Student: The target is bacterial arsenate reductase (glutaredoxin): MTRIVLYHNPRCSKSRRALELLREGGYDIQVREYLKEPLSQGELEILIQKLGIVPNKLIRTTEVIFKKLEIGNVQDLSKERCVELLVEHPELLERPILETEEKACVGRPPELILDILG

The starting minibinder is: MEEMVKKYLEFEEKANKGEVSDEEAMKMQEEMKKYMFEEYGKEAIRVYKEGIKEYGDDDDYQINKFLNEYFLNQ

Structure prediction before any mutation:
């Protein structure tokens, strides 16, 4: 039985499209609206490991809050600092993200989420 | 004119607290896009093209780029 979570932001058309694709495919999904229910440090660390990407790529530098924090070059951030920022400012999290028991991917474009579902 | 911008900024505050639905977000983004293109014409087109080049096709990004260029200080 595949257990899947979609990390969803209603503001994001790609996140809405990802949800639509999953429902059209008949998947039994848990929708995690992470702005309402933010990820903990532990959850983020597990997610980052499943994603297999450099953690700073999960930071949306386009957000107003990112500019206000005056962080500068996101590439200079440690994994620990990225996790701290995402815990404190959930709106910085890149989305959508699909997570299964073994894998995760960023759905940009949304159709990429289907690649980890088989 | 500025009323649409204030309305959109209030929407963003709610959204960042997880207080908006998919339907509400889609409607608000469509209204803001309509305002941008109707009031700013070619400048809104430029913002969209530049935003797509910078980040990809993402209304959230393009709208915020527009707001930063025309209404937000700092």
């Amino acid at each position: 039985m595949t257990r899947i979570v979609l990390y969803h932001n209603p503001r994001c058309s790609k996140s809405r499209r990802a949800l639509e694709l999953l429902r059209e495919g008949g998947y039994d999904i848990q929708v995690r609206e992470y702005l309402k229910e933010p990820l903990s440090q532990g959850e983020l660390e597990i997610l980052i490991q499943k994603l297999g990407i450099v953690p700073n790529k999960l930071i949306r530098t386009t957000e107003v809050i990112f500019k206000k924090l005056e962080i500068g070059n996101v590439q200079d951030l440690s994994k620990e600092r990225c996790v701290e920022l995402l815990v404190e400012h959930p709106e910085l999290l890149e989305r959508p993200i699909l997570e299964t028991e073994e894998k995760a991917c960023v759905g940009r474009p949304p159709e990429l989420i289907l690649d980890i579902l088989g | 004119m500025e009323e649409m911008v204030k309305k959109y900024l209030e929407f963003e505050e709610k959204a960042n607290k997880g207080e908006v639905s998919d339907e509400e977000a889609m409607k608000m983004q469509e209204e803001m896009k309509k305002y941008m293109f109707e009031e700013y014409g070619k400048e809104a087109i430029r913002v969209y093209k530049e935003g797509i080049k910078e980040y990809g096709d993402d209304d959230d990004y393009q709208i915020n780029k527009f707001l930063n260029e025309y209404f937000l200080n700092q």

Tutor: Every structure here is a computed model, and every binding outcome is a prediction drawn from those models, not a measurement.

Student: Does Y8R+K17P+S21K+D57Y give the binder better affinity than it starts with?

Tutor: No, predicted affinity is far poorer, and no reliable complex emerges. In the starting binder, Y8 has no lasting contact, K17 and S21 only graze the target, and loop residue D57 hydrogen-bonds through its backbone to target K14. Proline may disrupt helix 1, or tyrosine may reshape that loop, but the effects can't be separated.

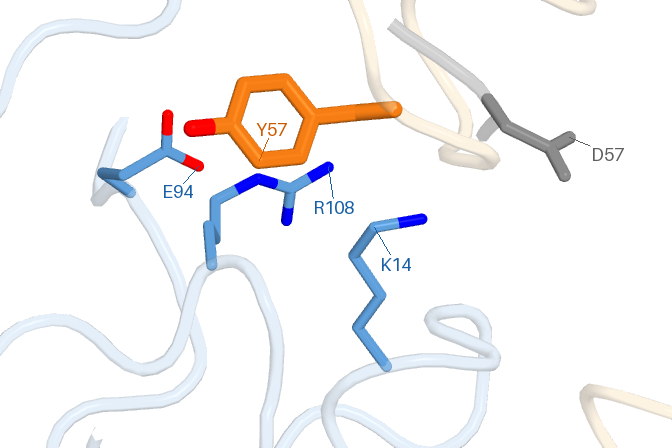
D57Y overlaid on the earlier pose near target K14, E94 and R108, with the old side chain gray, the new one orange and target residues blue. Here and below, any dashes link polar atoms that lie close in one sampled model; the discussion ignores those that don't recur across predictions.

Student: Is G18H+L72F tolerated without loss of affinity?

Tutor: Yes, and predicted affinity even improves. Binder G18, in the loop after helix 1, only brushes target L35 and K36, whereas histidine has a ring to rest against target E33. Binder V20 takes over from D22 against target P10, and binder D60 now leans on target R11. Position 72 makes no consistent contact before or after, so histidine is the likelier contributor, though it isn't tested alone. This mutant becomes the working design.

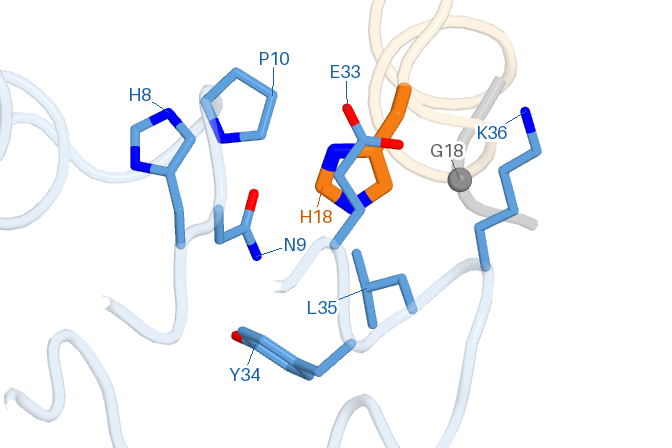
G18H beside target H8, P10, E33, L35 and K36.

Student: Quick check on A15W+N16G+D22E+D58R: gain, loss, or wash?

Tutor: A large predicted loss, with the binder's placement uncertain. In the working design, A15 and N16 on helix 1 meet target R11, D22 hydrogen-bonds to target H8, and D58 forms a salt bridge with target R108. Arginine at 58 would turn that attraction into repulsion, while tryptophan may crowd a spot that suits alanine.

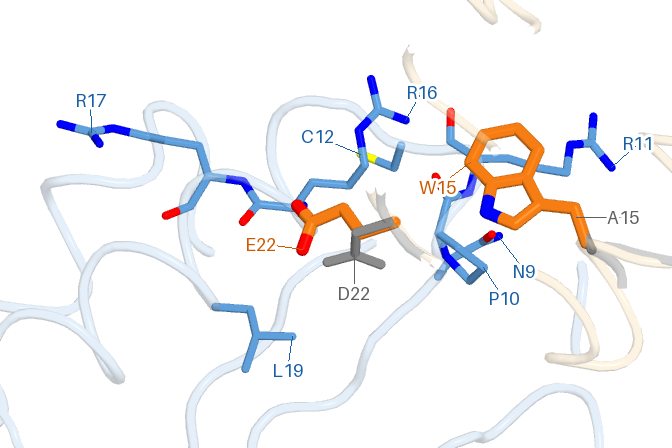
D22E and A15W overlaid on the earlier pose near target P10, R11 and R16.

Student: Does N16Y+D22L+D58N bind better than the working design?

Tutor: No, it is predicted to bind far worse, and the model can't dock it convincingly. Tyrosine replaces the compact amide bonded to target R11, leucine can't keep the side-chain hydrogen bonding aspartate offers target H8, and asparagine lacks the charge that pairs with target R108. Any of these could matter.

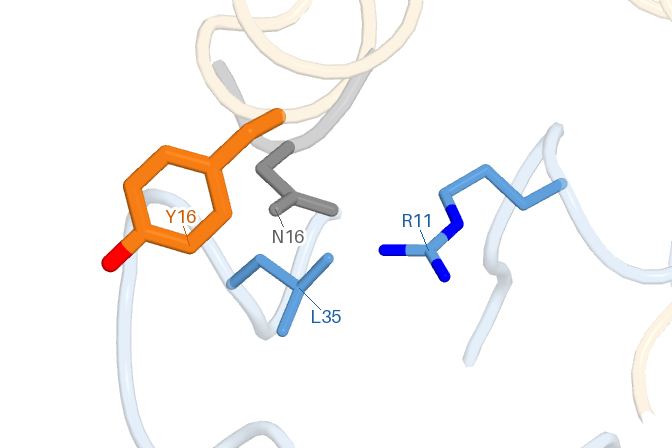
N16Y overlaid on the earlier pose beside target R11 and L35.

Student: Can the binder take H18G+D22E+Y55R without losing affinity?

Tutor: No, computed affinity falls sharply, leaving no dependable pose. Binder Y55, on helix 3, hydrogen-bonds to target R60, E94 and R108 and lies against T62. An arginine among those arginines is probably unwelcome. The mutant also removes the ring touching target E33 and lengthens the acid beside target H8.

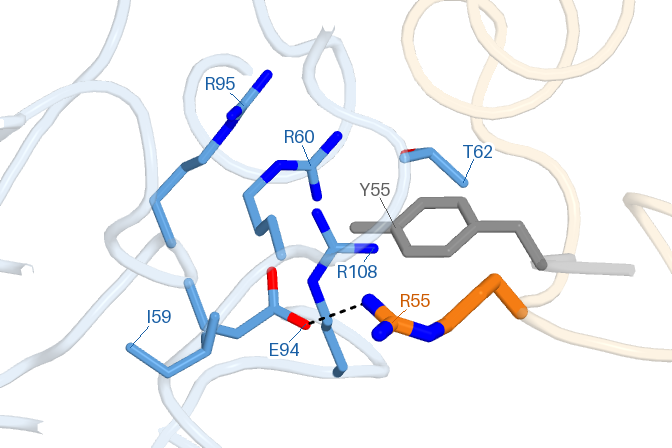
Y55R among target R60, T62, E94, R95 and R108.

Student: F11Q+K17Q+A25D: gain, loss, or wash?

Tutor: Loss, a large one by prediction, and no clear binding mode. Binder F11 rests on target R11 and binder A25 on target P10, while K17 hardly reaches the target. Turning those nonpolar side chains polar may weaken both the contacts and the packing of helices 1 and 2.

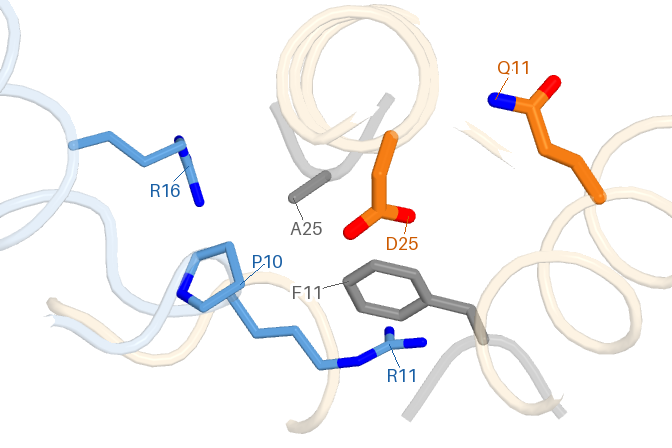
A25D and F11Q near target P10, R11 and R16.

Student: Does Y55D+D58L improve affinity?

Tutor: No, modelled affinity is much poorer, and the complex is unresolved. The binder loses the ring against target T62 and R108, along with the acid paired with R108. An aspartate at 55 apparently can't make up for that, perhaps because this basic patch needs the charge in a particular place.

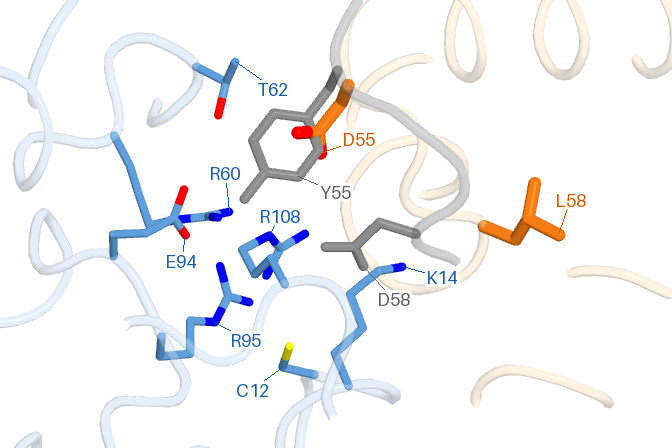
Y55D and D58L overlaid on the earlier pose near target K14, R60, T62 and R108.

Student: Is E12F+N16D+H18G+D60E tolerated?

Tutor: No, much of the predicted affinity goes, as does any trustworthy pose. Binder E12, N16 and D60 all engage target R11, and D60, on helix 4, also pairs with target R95. Glutamate keeps that charge but may carry it too far. With the residues around R11 altered together and the histidine gone, no single cause stands out.

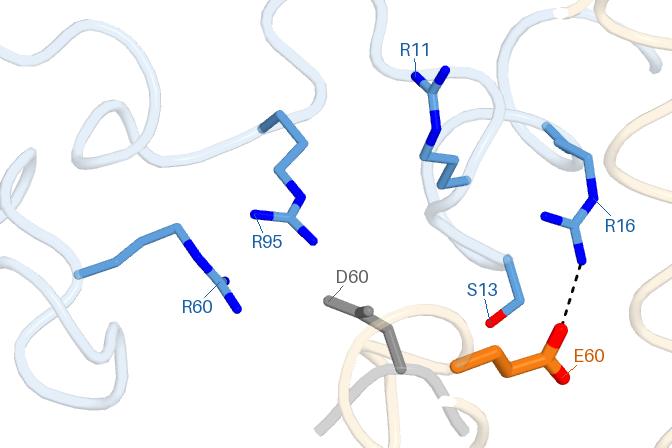
D60E near target R11, R60 and R95.

Student: What about E12Q+K17H+Y55F+D59P: gain, loss, or wash?

Tutor: A predicted gain, so this becomes the working design. Binder Q12 still lies against target R11, without the salt bridge. H17 makes a backbone hydrogen bond to target K36, which lysine only skimmed. F55 gives up tyrosine's hydrogen bonds but stays on target T62, and P59, at the start of helix 4, lightly touches target S13. Binder N16 and H18 gain hydrogen bonds to target N9 and H8, respectively, while D60 loses target R95. Credit can't be assigned, but neither the charge at 12 nor the hydroxyl at 55 appears essential.

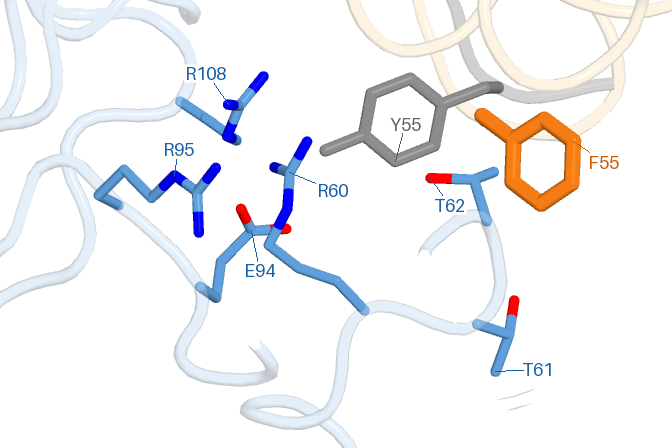
Y55F beside target R60, T62, E94 and R108.

Student: Does M4I+K7R+K42E bind better than the working design?

Tutor: Yes, predicted affinity is better, and all three replacements carry forward. These positions, in helices 1 and 3, have no stable target contact before or after. Elsewhere, binder A15 and H18 settle onto target P10 as A25 leaves it, and binder D60 regains target R95, while contacts with target H8 from D22 and with target K67 from N68 disappear. The effect may be indirect; the contacts don't establish why.

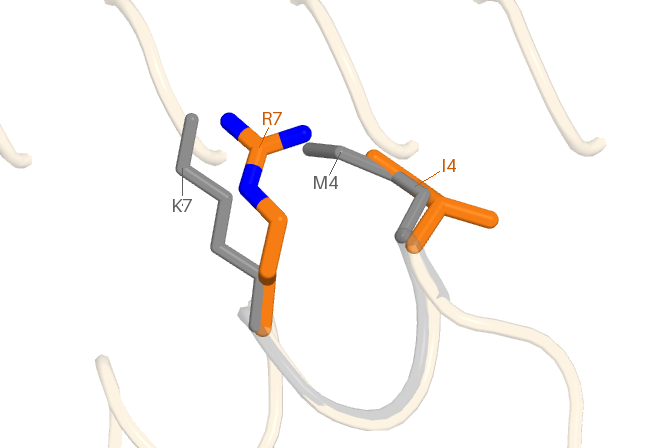
M4I and K7R, with no target residue near enough to draw.

Student: Does affinity survive D57N+D58S+N68F?

Tutor: No, the prediction is a steep drop, with no secure placement. Binder D58 now nestles against target C12, S13 and K14, hydrogen-bonding to S13 and pairing with R108. Serine can't supply that charge. Its neighbor D57 is neutralized too, and phenylalanine can't reproduce the hydrogen bond from binder N68 to the backbone of target T62.

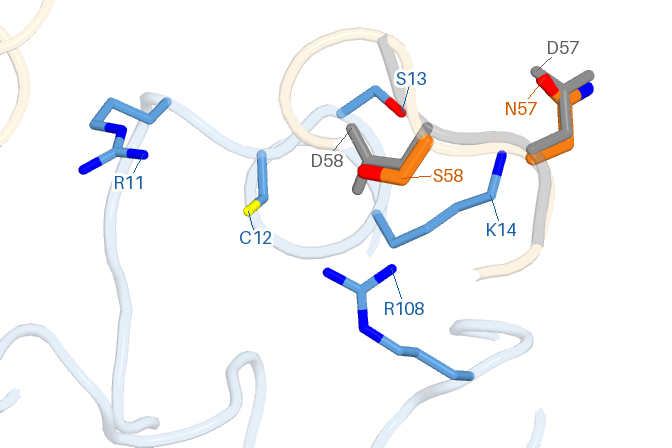
D58S and D57N overlaid on the earlier pose near target C12, S13, K14 and R108.

Student: Gain, loss, or wash for N16D+H18G+N64L?

Tutor: A heavy predicted loss, without a credible complex. Binder H18 bonds to the backbone of target H8 and fits against H8, P10 and E33, which glycine can't do. N16D alters the hydrogen bonding available to target N9 and R11, and N64L puts a nonpolar group by target T62. The starting binder docks with glycine at 18, so that alone may not explain it.

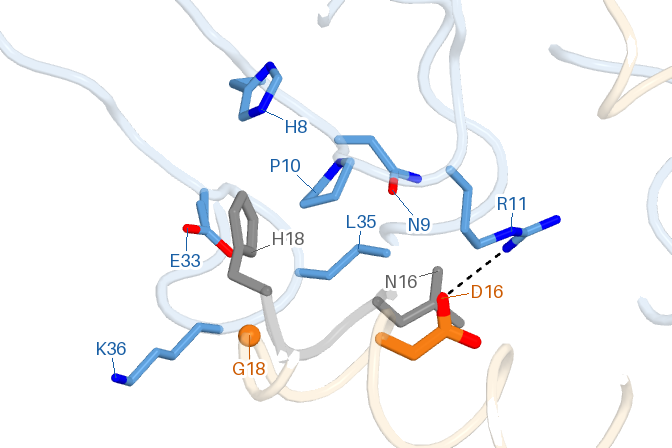
H18G and N16D near target H8, N9, P10, R11 and E33.

Student: Is affinity any better with A25P+M26F+D60L+Y61W?

Tutor: No, it is predicted to be far worse, and the pose is undetermined. Leucine can't replace the salt bridges from binder D60 to target R11, R60 and R95. Tryptophan may not fit where binder Y61 lies against target R60, T62 and R108 and bonds to E94. Proline may also kink helix 2, where A25 and, faintly, M26 meet target R16.

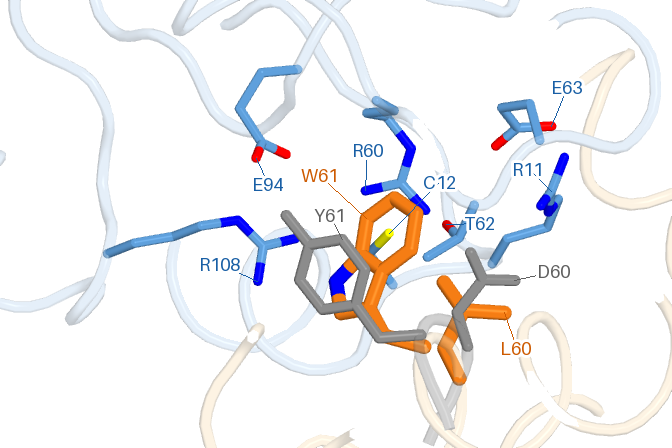
Y61W and D60L overlaid on the earlier pose near target R11, R60, T62, E94 and R108.

Student: Is D58N+N68S tolerated?

Tutor: No, computed affinity drops a long way, and the docking is unreliable. Asparagine keeps the shape of binder D58 but not its salt bridge to target R108, which suggests that charge matters. Serine at 68 may also be too short to reach the backbone of target T62, so D58N can't take all the blame.

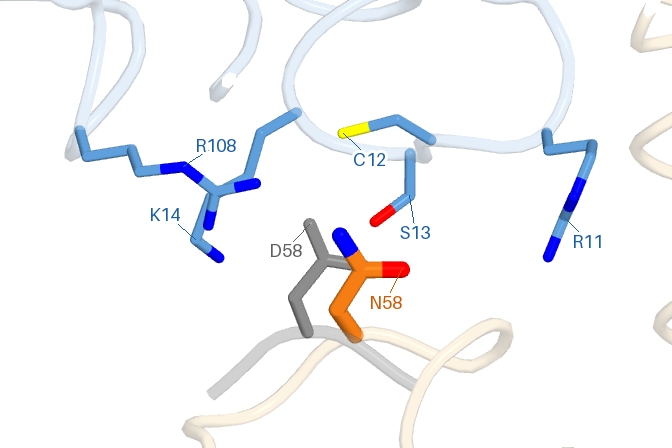
D58N beside target C12, S13, K14 and R108.

Student: And H18V+F72M: gain, loss, or wash?

Tutor: A large predicted loss, with the binder shifting position. V18 touches target K36 instead of histidine's site at H8, P10 and E33, and M72 meets target K67 where phenylalanine met V64. Binder Y8, F11 and V20 find new contacts, but Q12, A15 and N16 lose theirs with target R11, P10 and N9, respectively. One or both rings probably help hold the original alignment.

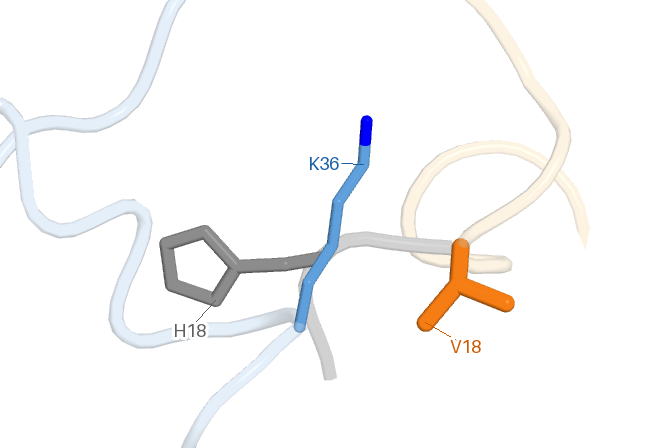
H18V near target K36, with the old binder overlaid on the new pose.

Student: Does Q12W+N16Y beat the working design?

Tutor: No, expected affinity is much poorer, and no pose is convincing. Binder Q12 rests on target R11, while N16 bonds to target N9 and R11 and touches L35. Large rings on neighboring turns of helix 1 probably crowd this site and disturb its hydrogen bonds.

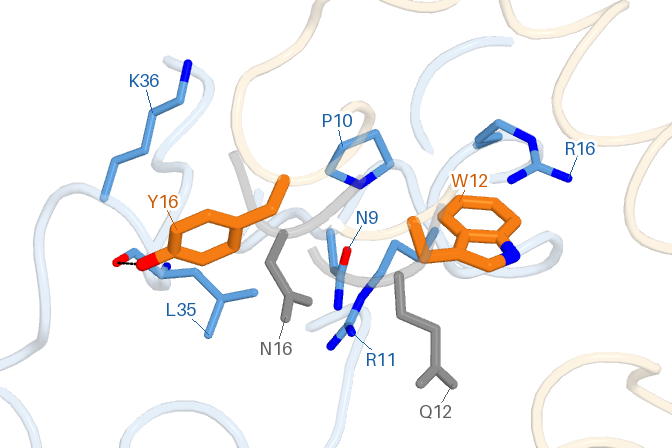
N16Y and Q12W near target N9, R11 and L35.

Student: Can D22W+D57N+D60T be made without losing affinity?

Tutor: No, a large loss is predicted, with no settled arrangement. The binder gives up acids beside target R16, beside K14 and among R11, R60 and R95. Losing the salt bridges of D60 is a plausible cause, though tryptophan's bulk at 22 could contribute.

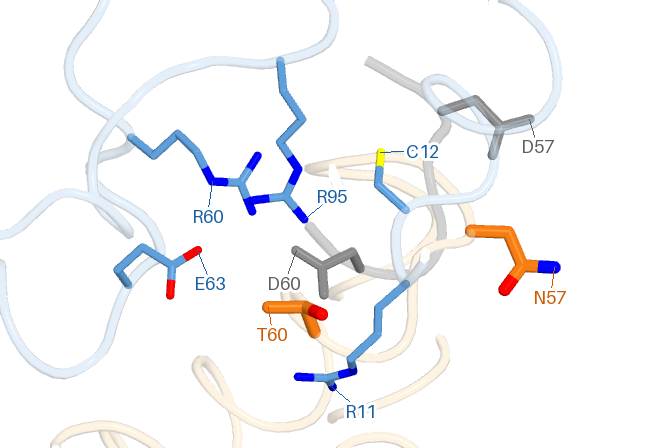
D60T and D57N with target R11, C12, R60, E63 and R95.

Student: Q12F+H17R+D60E+F72Y: gain, loss, or wash?

Tutor: Loss, predicted to be large, and the model finds no firm pose. The binder's longer acid at 60 may fit poorly among the target arginines or approach target E63, already close to D60. Phenylalanine adds bulk by target R11, arginine puts positive charge beside target K36, and tyrosine adds a hydroxyl near nonpolar target V64. None is isolated.

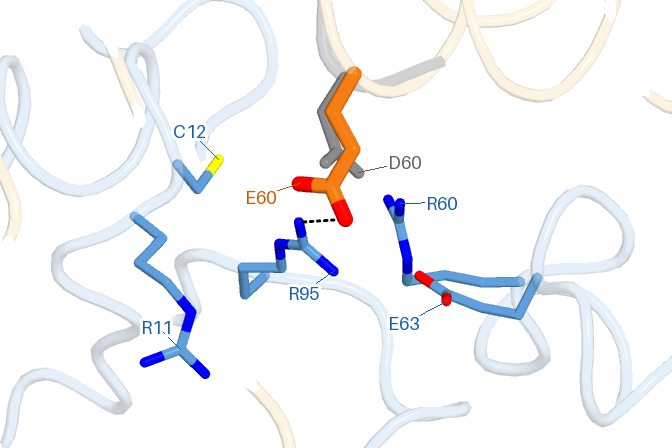
D60E among target R11, C12, R60, E63 and R95.

Student: Which design is best overall?

Tutor: The one combining G18H+L72F, E12Q+K17H+Y55F+D59P and M4I+K7R+K42E. It is predicted to bind far better than the start, with a confidently modelled interface: MEEIVKRYLEFQEKANHHEVSDEEAMKMQEEMKKYMFEEYGEEAIRVYKEGIKEFGDDPDYQINKFLNEYFFNQ

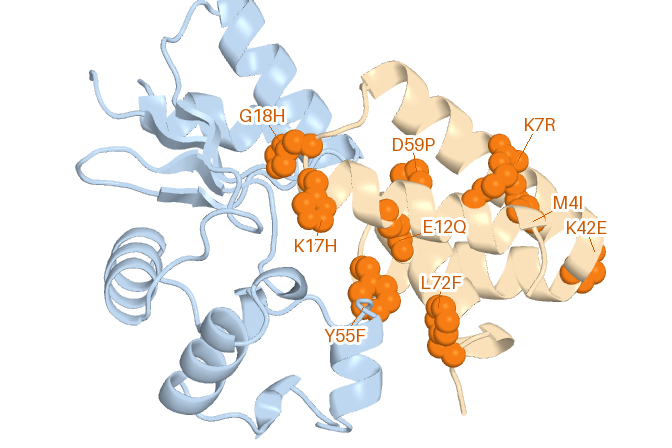
The whole final complex, with the target pale blue, the binder pale orange and side chains differing from the start as orange spheres.

Student: So what does this target want from a binder?

Tutor: The predictions favor short acids at its basic surface: binder D58 at target S13 and R108, and binder D60 among target R11, R60 and R95. Binder D57 holds target K14 through its backbone, while D22, A25 and Q29 meet target R16.

Along the target's stretch from H8 to R11, they favor a small residue at binder position 15, asparagine at 16 and histidine at 18, with Q12 against target R11 and H17 against target K36. Around target T62, they favor aromatic rings at binder positions 55 and 61 and amides at 64 and 68, with F72 on target V64.

Avoid neutralizing the acids at 58 and 60, lengthening D60, crowding positions 12, 15 and 16 with rings, putting a charge at 55, or placing proline at 17 or 25. Every mutant changes several residues, so these preferences are inferences from combinations.